User: The N-terminal methionine of bacterial integration host factor subunit beta lies within the site covered by an 85-residue, three-helix minibinder.

Target: MIKSELVQKLVDENPHLFQKDIENIVGAILNEMGDALARGDRVELRGFGAFSIKNRPARVGRNPRTGEKVAVSEKYVPQFKAGKEIRERLNR

Starting binder: SDFSLNLDLENPAEYRLAMSLMRIMLEEIEKKLEEDDDPDEEEIEMLRELQAEYEEIEKNKKSSPAEVEMVLFGILGMFIALEAQ

Structure prediction before any mutation:
């Protein structure tokens, strides 16, 4: 999904907000977080935890339907570490 | 580096926007993982946890603005990380 499609969906569901305001919010989110993660930086979200990107090296996997070997390319996956506050809520 | 959103979640209009954003991003995350032939188990678990947090916010109680912002950041971080590469 690209930014303009996201903005349009939000405008459609939130007709009480100006499109310019929605564009500014989405732009701030995507530009700042996306730039940090694209650089490989760790993004700390106060009160929630930290996000980073983990490199999963290329490997040979298997198609779960057929059992056939497949090449699985290198992939960057999100890794999240919950902060103390949210972890305590989850561990009731 | 610290990141914060300029949203006032005590404002009902901005709260509604946050809820829409969370729902839309969870749908895109789920779609992306469903298209993956060999999805990472950590990604699937994270999606399940974020979906559960969203459902808690939507269904049963008013969560505090801090709690809503916290779950929103998690969902956005996951979406952006998946879109980045």
């Amino acid at each position: 999904m690209i930014k303009s499609e996201l903005v349009q969906k939000l405008v459609d569901e939130n007709p009480h907000l100006f499109q310019k305001d929605i564009e500014n919010i989405v732009g701030a989110i995507l530009n700042e977080m996306g730039d940090a993660l694209a650089r490989g930086d760790r993004v700390e979200l106060r009160g929630f935890g930290a996000f980073s990107i983990k490199n999963r090296p290329a490997r040979v996997g298997r198609n779960p339907r057929t059992g056939e070997k497949v090449a699985v390319s290198e992939k960057y996956v999100p890794q999240f570490k919950a902060g103390k506050e949210i972890r305590e809520r989850l561990n009731r | 580096s610290d990141f914060s959103l300029n949203l006032d979640l005590e404002n009902p209009a901005e709260y509604r926007l946050a809820m829409s954003l969370m729902r839309i991003m969870l749908e895109e995350i789920e779609k992306k993982l469903e298209e993956d032939d060999d999805p990472d188990e950590e990604e699937i678990e994270m999606l399940r946890e974020l979906q559960a947090e969203y459902e808690e916010i939507e269904k049963n109680k008013k969560s505090s603005p801090a709690e809503v912002e916290m779950v929103l950041f998690g969902i956005l971080g996951m979406f952006i990380a998946l879109e980045a590469q």

What do the outcomes rest on?

Advisor: All structures and binding effects here are computed, and none is measured. Each variant alters the parent sequence, meaning the best binder so far.

User: Would one expect p.Glu28Asp with p.Asp38Asn to bind less well than the starting binder?

Advisor: No, better binding is predicted, and both are kept. In helix 1, the shorter Asp28 still touches target Met1 but loses the salt bridge to target Lys9. Loop residue Asn38 grazes target Arg59 and Arg62. These contacts do not explain the gain.

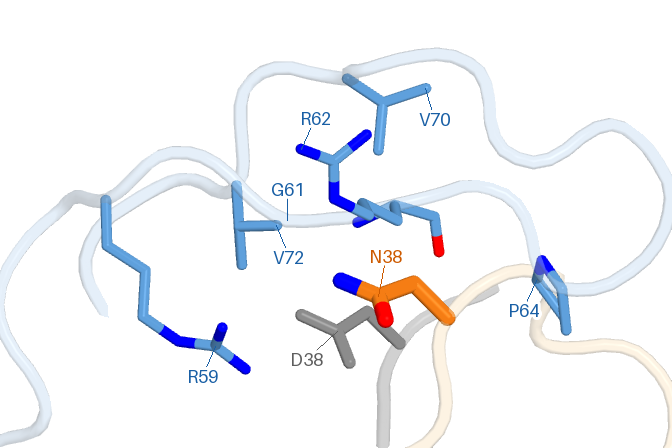
Binder p.Asp38Asn, old side chain gray and new orange, is shown with target Arg59, Arg62 and Val72 in blue. Here and below, any dashes link polar atoms that lie close in one sampled model; the discussion ignores those that don't recur across predictions.

User: Which is predicted to bind more tightly, p.Asn38Gln with p.Phe73Trp or the parent sequence?

Advisor: Neither; they are predicted to be equivalent, so the parent stays. Gln38 hydrogen-bonds to the backbone of target Ala71. In helix 3, the larger Trp73 reaches target Met33 as well as Leu45, without net benefit.

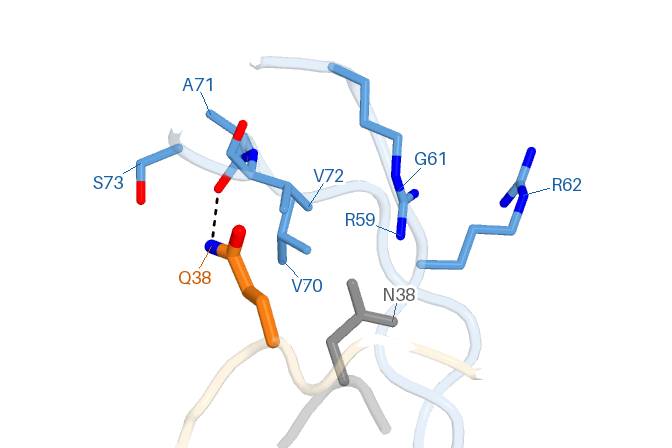
Binder p.Asn38Gln is shown with target Val70, Ala71 and Val72.

User: Is combining p.Ser20Lys, p.Lys32Gly, p.Met46Trp and p.Gln85Ile favourable?

Advisor: No, it is predicted to be strongly unfavourable, with no reliable placement of the binder. In the parent, Ser20 hydrogen-bonds to target Glu13 and Asn14, and Gln85 to the backbone of target Tyr76. Disrupting those bonds, crowding position 46 or loosening helix 1 with glycine could each contribute.

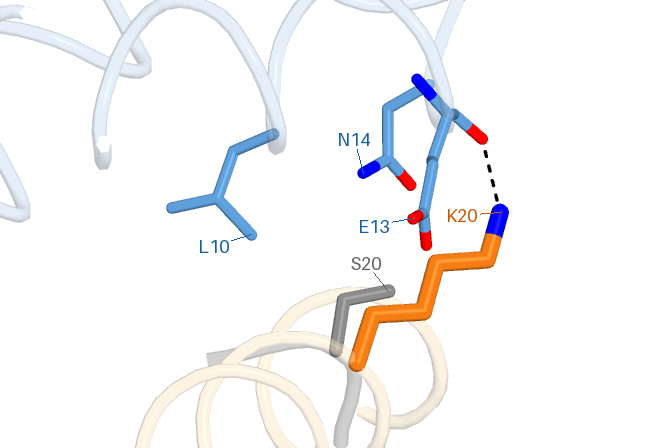
Binder p.Ser20Lys is shown with target Leu10, Glu13 and Asn14.

User: Explain what p.Asp28Asn with p.Glu83Thr does to binding.

Advisor: The pair impairs predicted binding and leaves the bound arrangement uncertain. Both parent acids touch target Met1, with Glu83 hydrogen-bonding to its backbone. Their negative charges may suit the target's positive amino terminus.

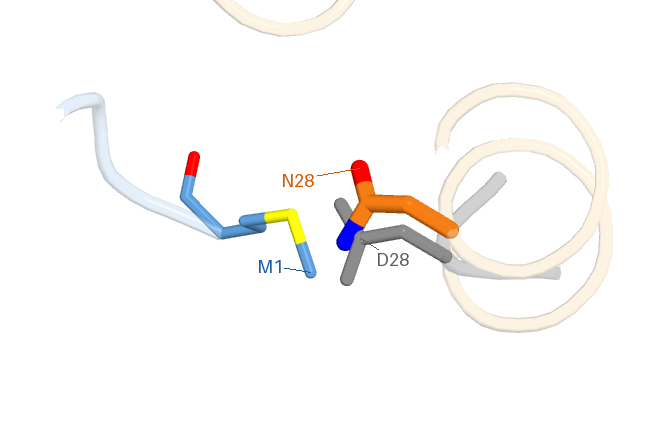
Binder p.Asp28Asn is shown with target Met1.

User: Is weaker binding predicted for p.Asp2Tyr with p.Leu21Met?

Advisor: No, better binding is predicted, and both carry forward. Near the binder's N-terminus, Tyr2 trades a salt bridge with target Arg46 for packing against it. In helix 1, Met21 keeps target Leu10 but leaves Leu6. Binder Phe73 gains target Met33 and Val43, so the benefit may be indirect.

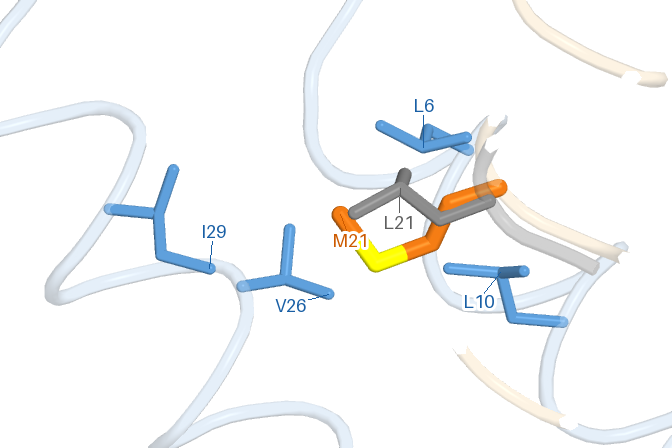
Binder p.Leu21Met is shown with target Leu6 and Leu10.

User: Compare a variant carrying p.Pro39Asn, p.Glu67Phe, p.Glu69Leu and p.Leu76Phe with the parent sequence: which is expected to bind more tightly?

Advisor: The parent is predicted to. In helix 3, Phe67, Leu69 and Phe76 find target Ile86, Phe48 and Leu30, respectively, while Asn39 makes no lasting contact. However, backbone hydrogen bonds from the binder to target Glu44 and His16 disappear, which may outweigh the new hydrophobic packing.

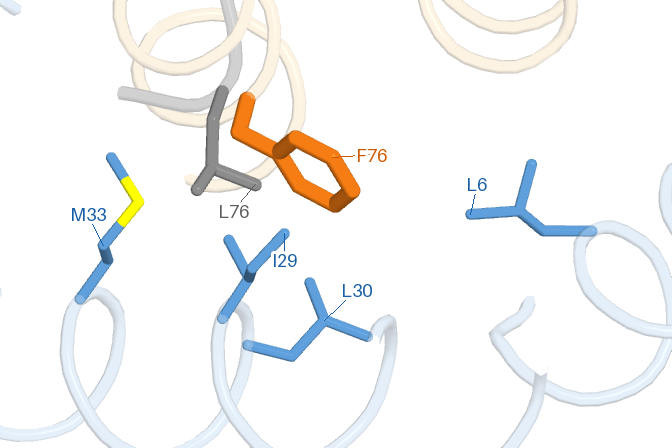
Binder p.Leu76Phe is shown with target Ile29, Leu30 and Met33.

User: Is p.Asp40Tyr with p.Glu83Ile a favourable change?

Advisor: No, predicted binding is far worse, and no dependable complex emerges. Tyrosine cannot reproduce the salt bridge from loop residue Asp40 to target Arg56, and isoleucine's side chain cannot hydrogen-bond to target Met1. Either loss could matter.

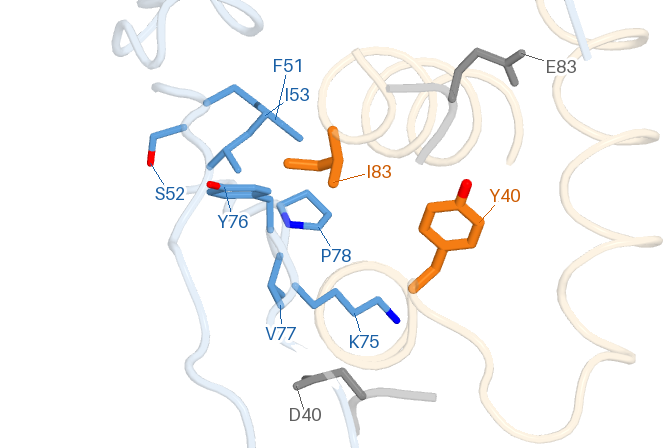
The p.Asp40Tyr and p.Glu83Ile variant is overlaid on the parent's pose, with target Phe51, Lys75 and Val77.

User: What does p.Asp40Glu with p.Ala84Met do to binding?

Advisor: It greatly enhances predicted binding, giving a new parent sequence. The longer Glu40 keeps the salt bridge to target Arg56 and lies against Arg56, Lys75 and Val77. At the end of helix 3, where alanine has no stable contact, Met84 reaches target Leu37, Ala38 and Ile53. Extra reach plausibly helps at either position.

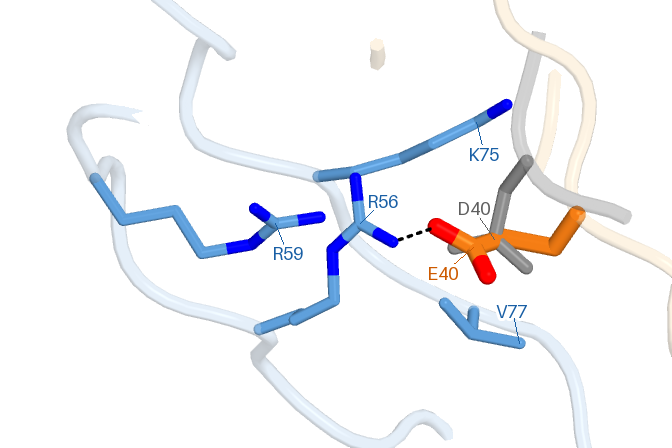
Binder p.Asp40Glu is shown with target Arg56, Lys75 and Val77.

User: Would one expect p.Lys32Ile with p.Glu40Thr to bind less well?

Advisor: Yes, much weaker binding is predicted. Short, neutral Thr40 loses the salt bridge to target Arg56 and only skims that surface. Binder position 32 hardly meets the target before or after, making position 40 the likelier cause.

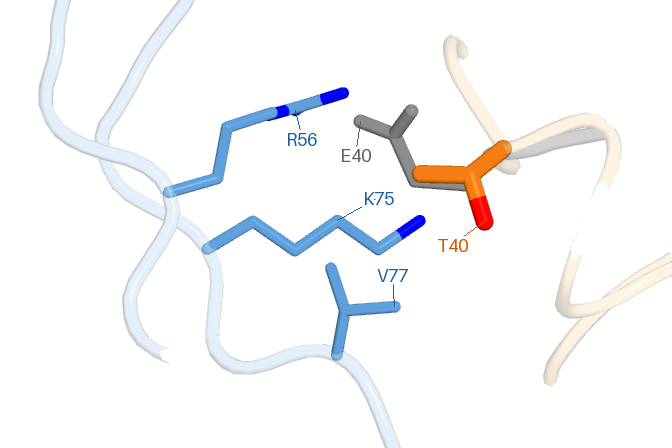
Binder p.Glu40Thr is shown with target Arg56, Lys75 and Val77.

User: Which is expected to bind more tightly, the parent sequence or a variant with p.Asn6Pro, p.Met46Leu, p.Met70Thr and p.Met78Phe?

Advisor: The variant is predicted to, and all four are kept. Pro6 gains target Ile29 and Phe78 settles against target Pro78, although Leu46 and Thr70 touch less than the methionines they replace. Binder Ser1 gains backbone hydrogen bonds with target Arg42 and Glu44, perhaps because proline stiffens the opening loop.

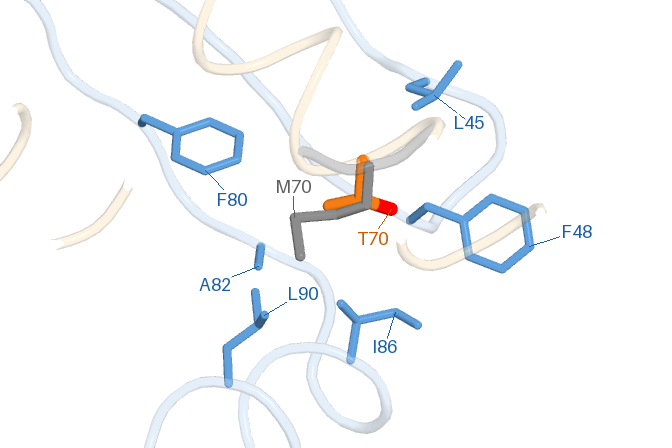
Binder p.Met70Thr is shown with target Phe48, Phe80 and Ile86.

User: Is p.Glu53Met with p.Ala81Val favourable?

Advisor: Yes, it is predicted to be favourable, and both join the parent sequence. In helix 2, Met53 extends contact from target Leu90 to Arg87 and Asn91. In helix 3, Val81 exchanges target Ile53 for Phe51 and Tyr76. Added nonpolar surface probably suits these patches, though neither substitution is isolated.

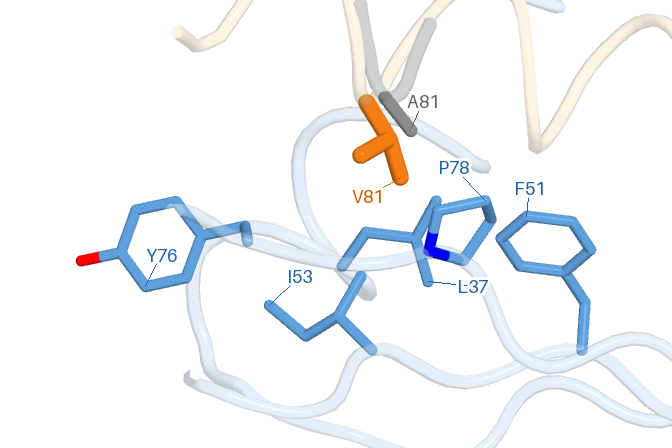
Binder p.Ala81Val is shown with target Phe51, Ile53 and Tyr76.

User: Explain the combined effect of p.Leu17Met, p.Lys32His, p.Ile57Tyr and p.Glu83Gln.

Advisor: They impair modelled binding. Met17 adds target Ile22 and Ile25, Tyr57 stays on target Leu90, and His32 remains peripheral. Gln83 loses the hydrogen bond to target Met1, one possible reason for the decline.

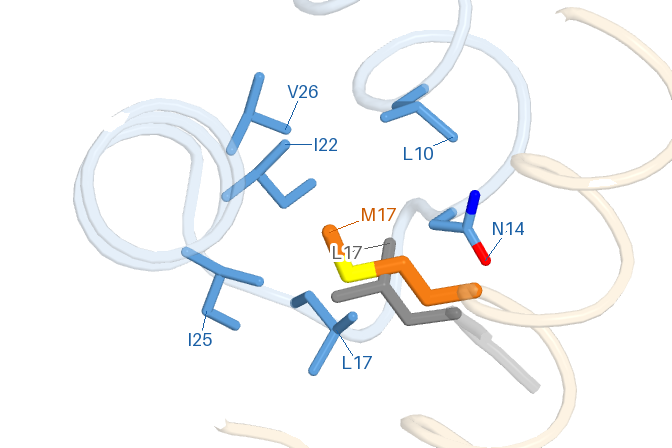
Binder p.Leu17Met is shown with target Leu10, Leu17, Ile22 and Ile25.

User: Is weaker binding expected with p.Glu40Asp, p.Phe73Met, p.Ile80Val and p.Glu83Asn?

Advisor: Yes, far weaker binding is predicted. The parent's Phe73 fills a pocket including target Met33, Val43, Leu45, Phe51 and Phe80, of which Met73 retains only Leu45. Val80 loses target Leu30 and Gly34. Asp40 still pairs with target Arg56 and Asn83 still bonds to target Met1, so lost hydrophobic packing seems the likeliest cause.

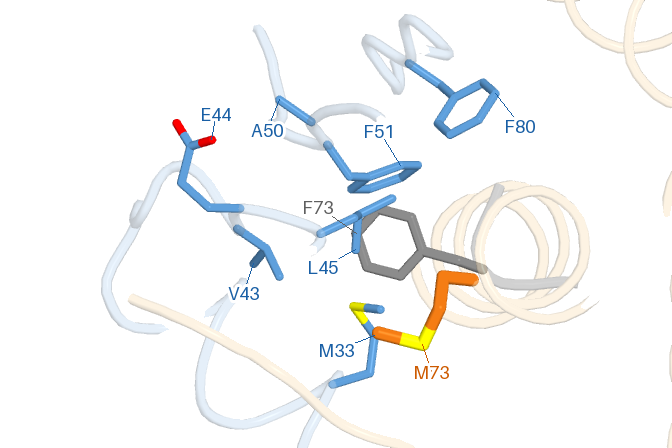
Binder p.Phe73Met is shown with target Met33, Leu45, Phe51 and Phe80.

User: Compare p.Leu5Ser plus p.Phe73Trp with the parent sequence: which is expected to bind more tightly?

Advisor: The parent, by a large predicted margin. Small, polar Ser5 nearly lets go of target Ile29, while Trp73 gains that residue but loses much of the pocket, including target Phe51 and Phe80. Tryptophan is tolerated in the earlier variant, so the cause may be serine, a pocket that now fits phenylalanine more closely, or both.

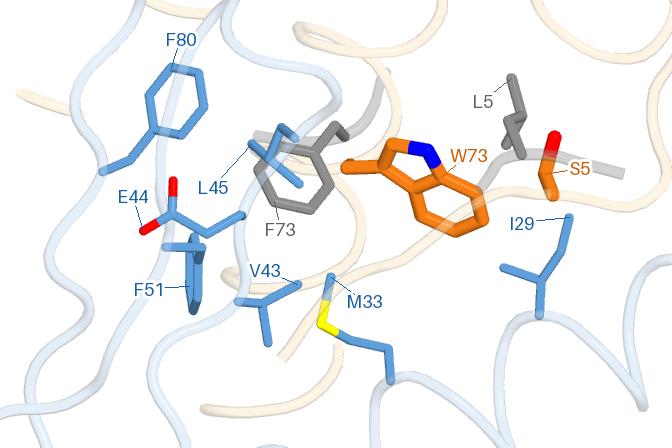
Binder p.Phe73Trp and p.Leu5Ser are shown with target Ile29, Met33 and Leu45.

User: Are p.Arg16Tyr, p.Leu17His, p.Glu56Asp and p.Gly77Glu favourable together?

Advisor: No, they are predicted to be very unfavourable, and the binder cannot be placed with confidence. The parent's Gly77 lies close to target Met33, Leu37 and Phe51, where glutamate might bury a charge. Packing from binder positions 16, 17 and 56 onto target His16, Leu10 and Leu90 could also suffer.

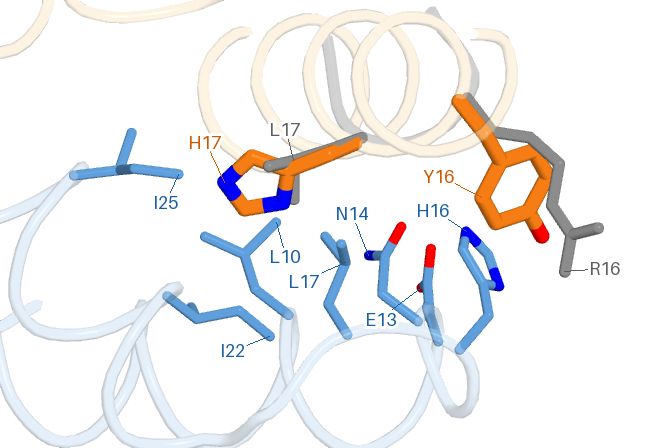
Binder p.Leu17His and p.Arg16Tyr are shown with target Leu10, His16 and Leu17.

User: What does p.Leu5Ile with p.Ile80Val do?

Advisor: It leaves predicted binding about unchanged, and the parent stays. Ile5 only brushes target Ile29, while Val80 keeps target Met33 but loses Leu30, Gly34 and Leu37. Both positions apparently tolerate less packing from side chains that remain hydrophobic.

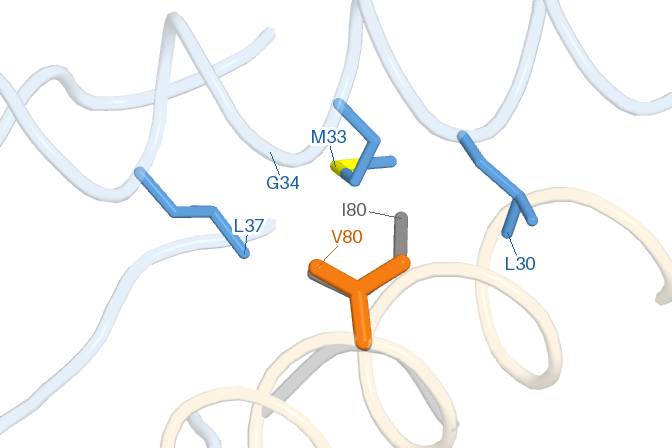
Binder p.Ile80Val is shown with target Leu30, Met33 and Leu37.

User: Would one expect p.Asp36Ser with p.Ala66Ser to bind less well?

Advisor: No, comparable binding is expected, and neither is kept. Ser66 preserves helix 3's contact with target Phe48. Ser36 loses a loop salt bridge to target Lys75, perhaps dispensable because binder Glu43 also pairs with that lysine.

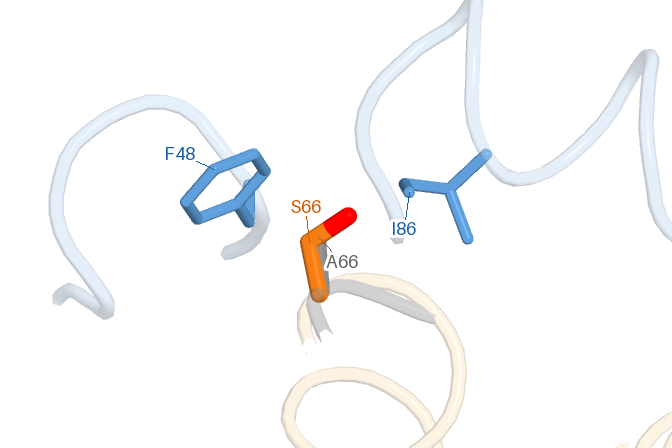
Binder p.Ala66Ser is shown with target Phe48 and Ile86.

User: Which is expected to bind more tightly, p.Leu17His with p.Thr70Leu or the parent sequence?

Advisor: The parent is predicted to. His17 adds target Ile22, and Leu70 adds target Leu45 and Phe80, so the contacts alone do not explain it. Placing polar histidine against target Leu10 and Leu17 may be costly.

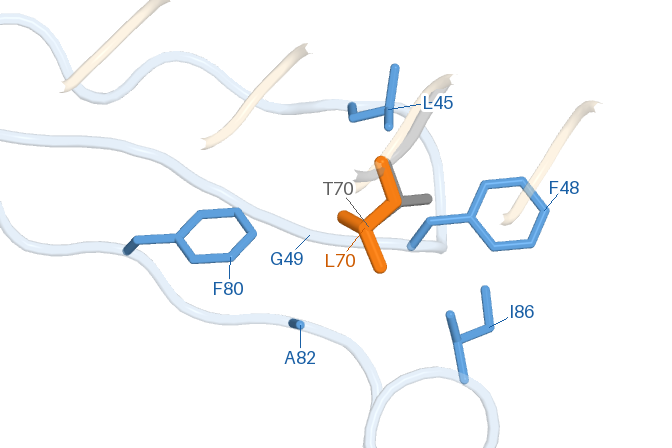
Binder p.Thr70Leu is shown with target Leu45, Phe48 and Phe80.

User: Which design is best overall, and what does this target want?

Advisor: The best is the parent sequence established by p.Glu53Met and p.Ala81Val. It is predicted to bind far better than the starting binder, with a confidently modelled interface.

Final binder: SYFSLPLDLENPAEYRLAMSMMRIMLEDIEKKLEEDDNPEEEEIELLRELQAMYEEIEKNKKSSPAEVETVLFGILGFFIVLEMQ

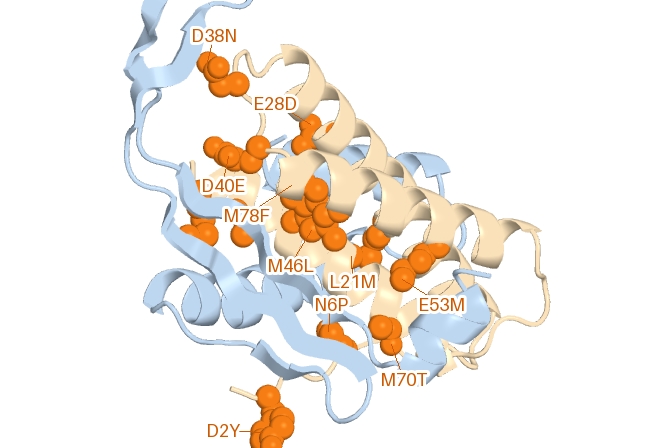
The final complex shows the target in pale blue and the binder in pale orange, with side chains that differ from the start as orange spheres.

The predictions favour a hydrophobic centre on binder helix 3: phenylalanine at 73 in the pocket around target Met33, Leu45 and Phe51, supported by nonpolar residues at 78, 80, 81 and 84. Binder Phe3, Leu5 and Pro6 cover target Ile29, binder Leu17 and Met21 cover target Leu10, and binder Met53 reaches the target's last helix.

Around that centre, they favour glutamate at 40 facing target Arg56, acids at 28 and 83 beside target Met1, a small hydrogen-bonding residue at 20, and backbone pairing with target Arg42 and Glu44.

They disfavour variants that neutralise 40 or 83, remove the ring at 73, put polar residues at 5 or 17, or add a charge at 77. These preferences are inferred from grouped substitutions, and extra contacts alone do not ensure better predicted binding.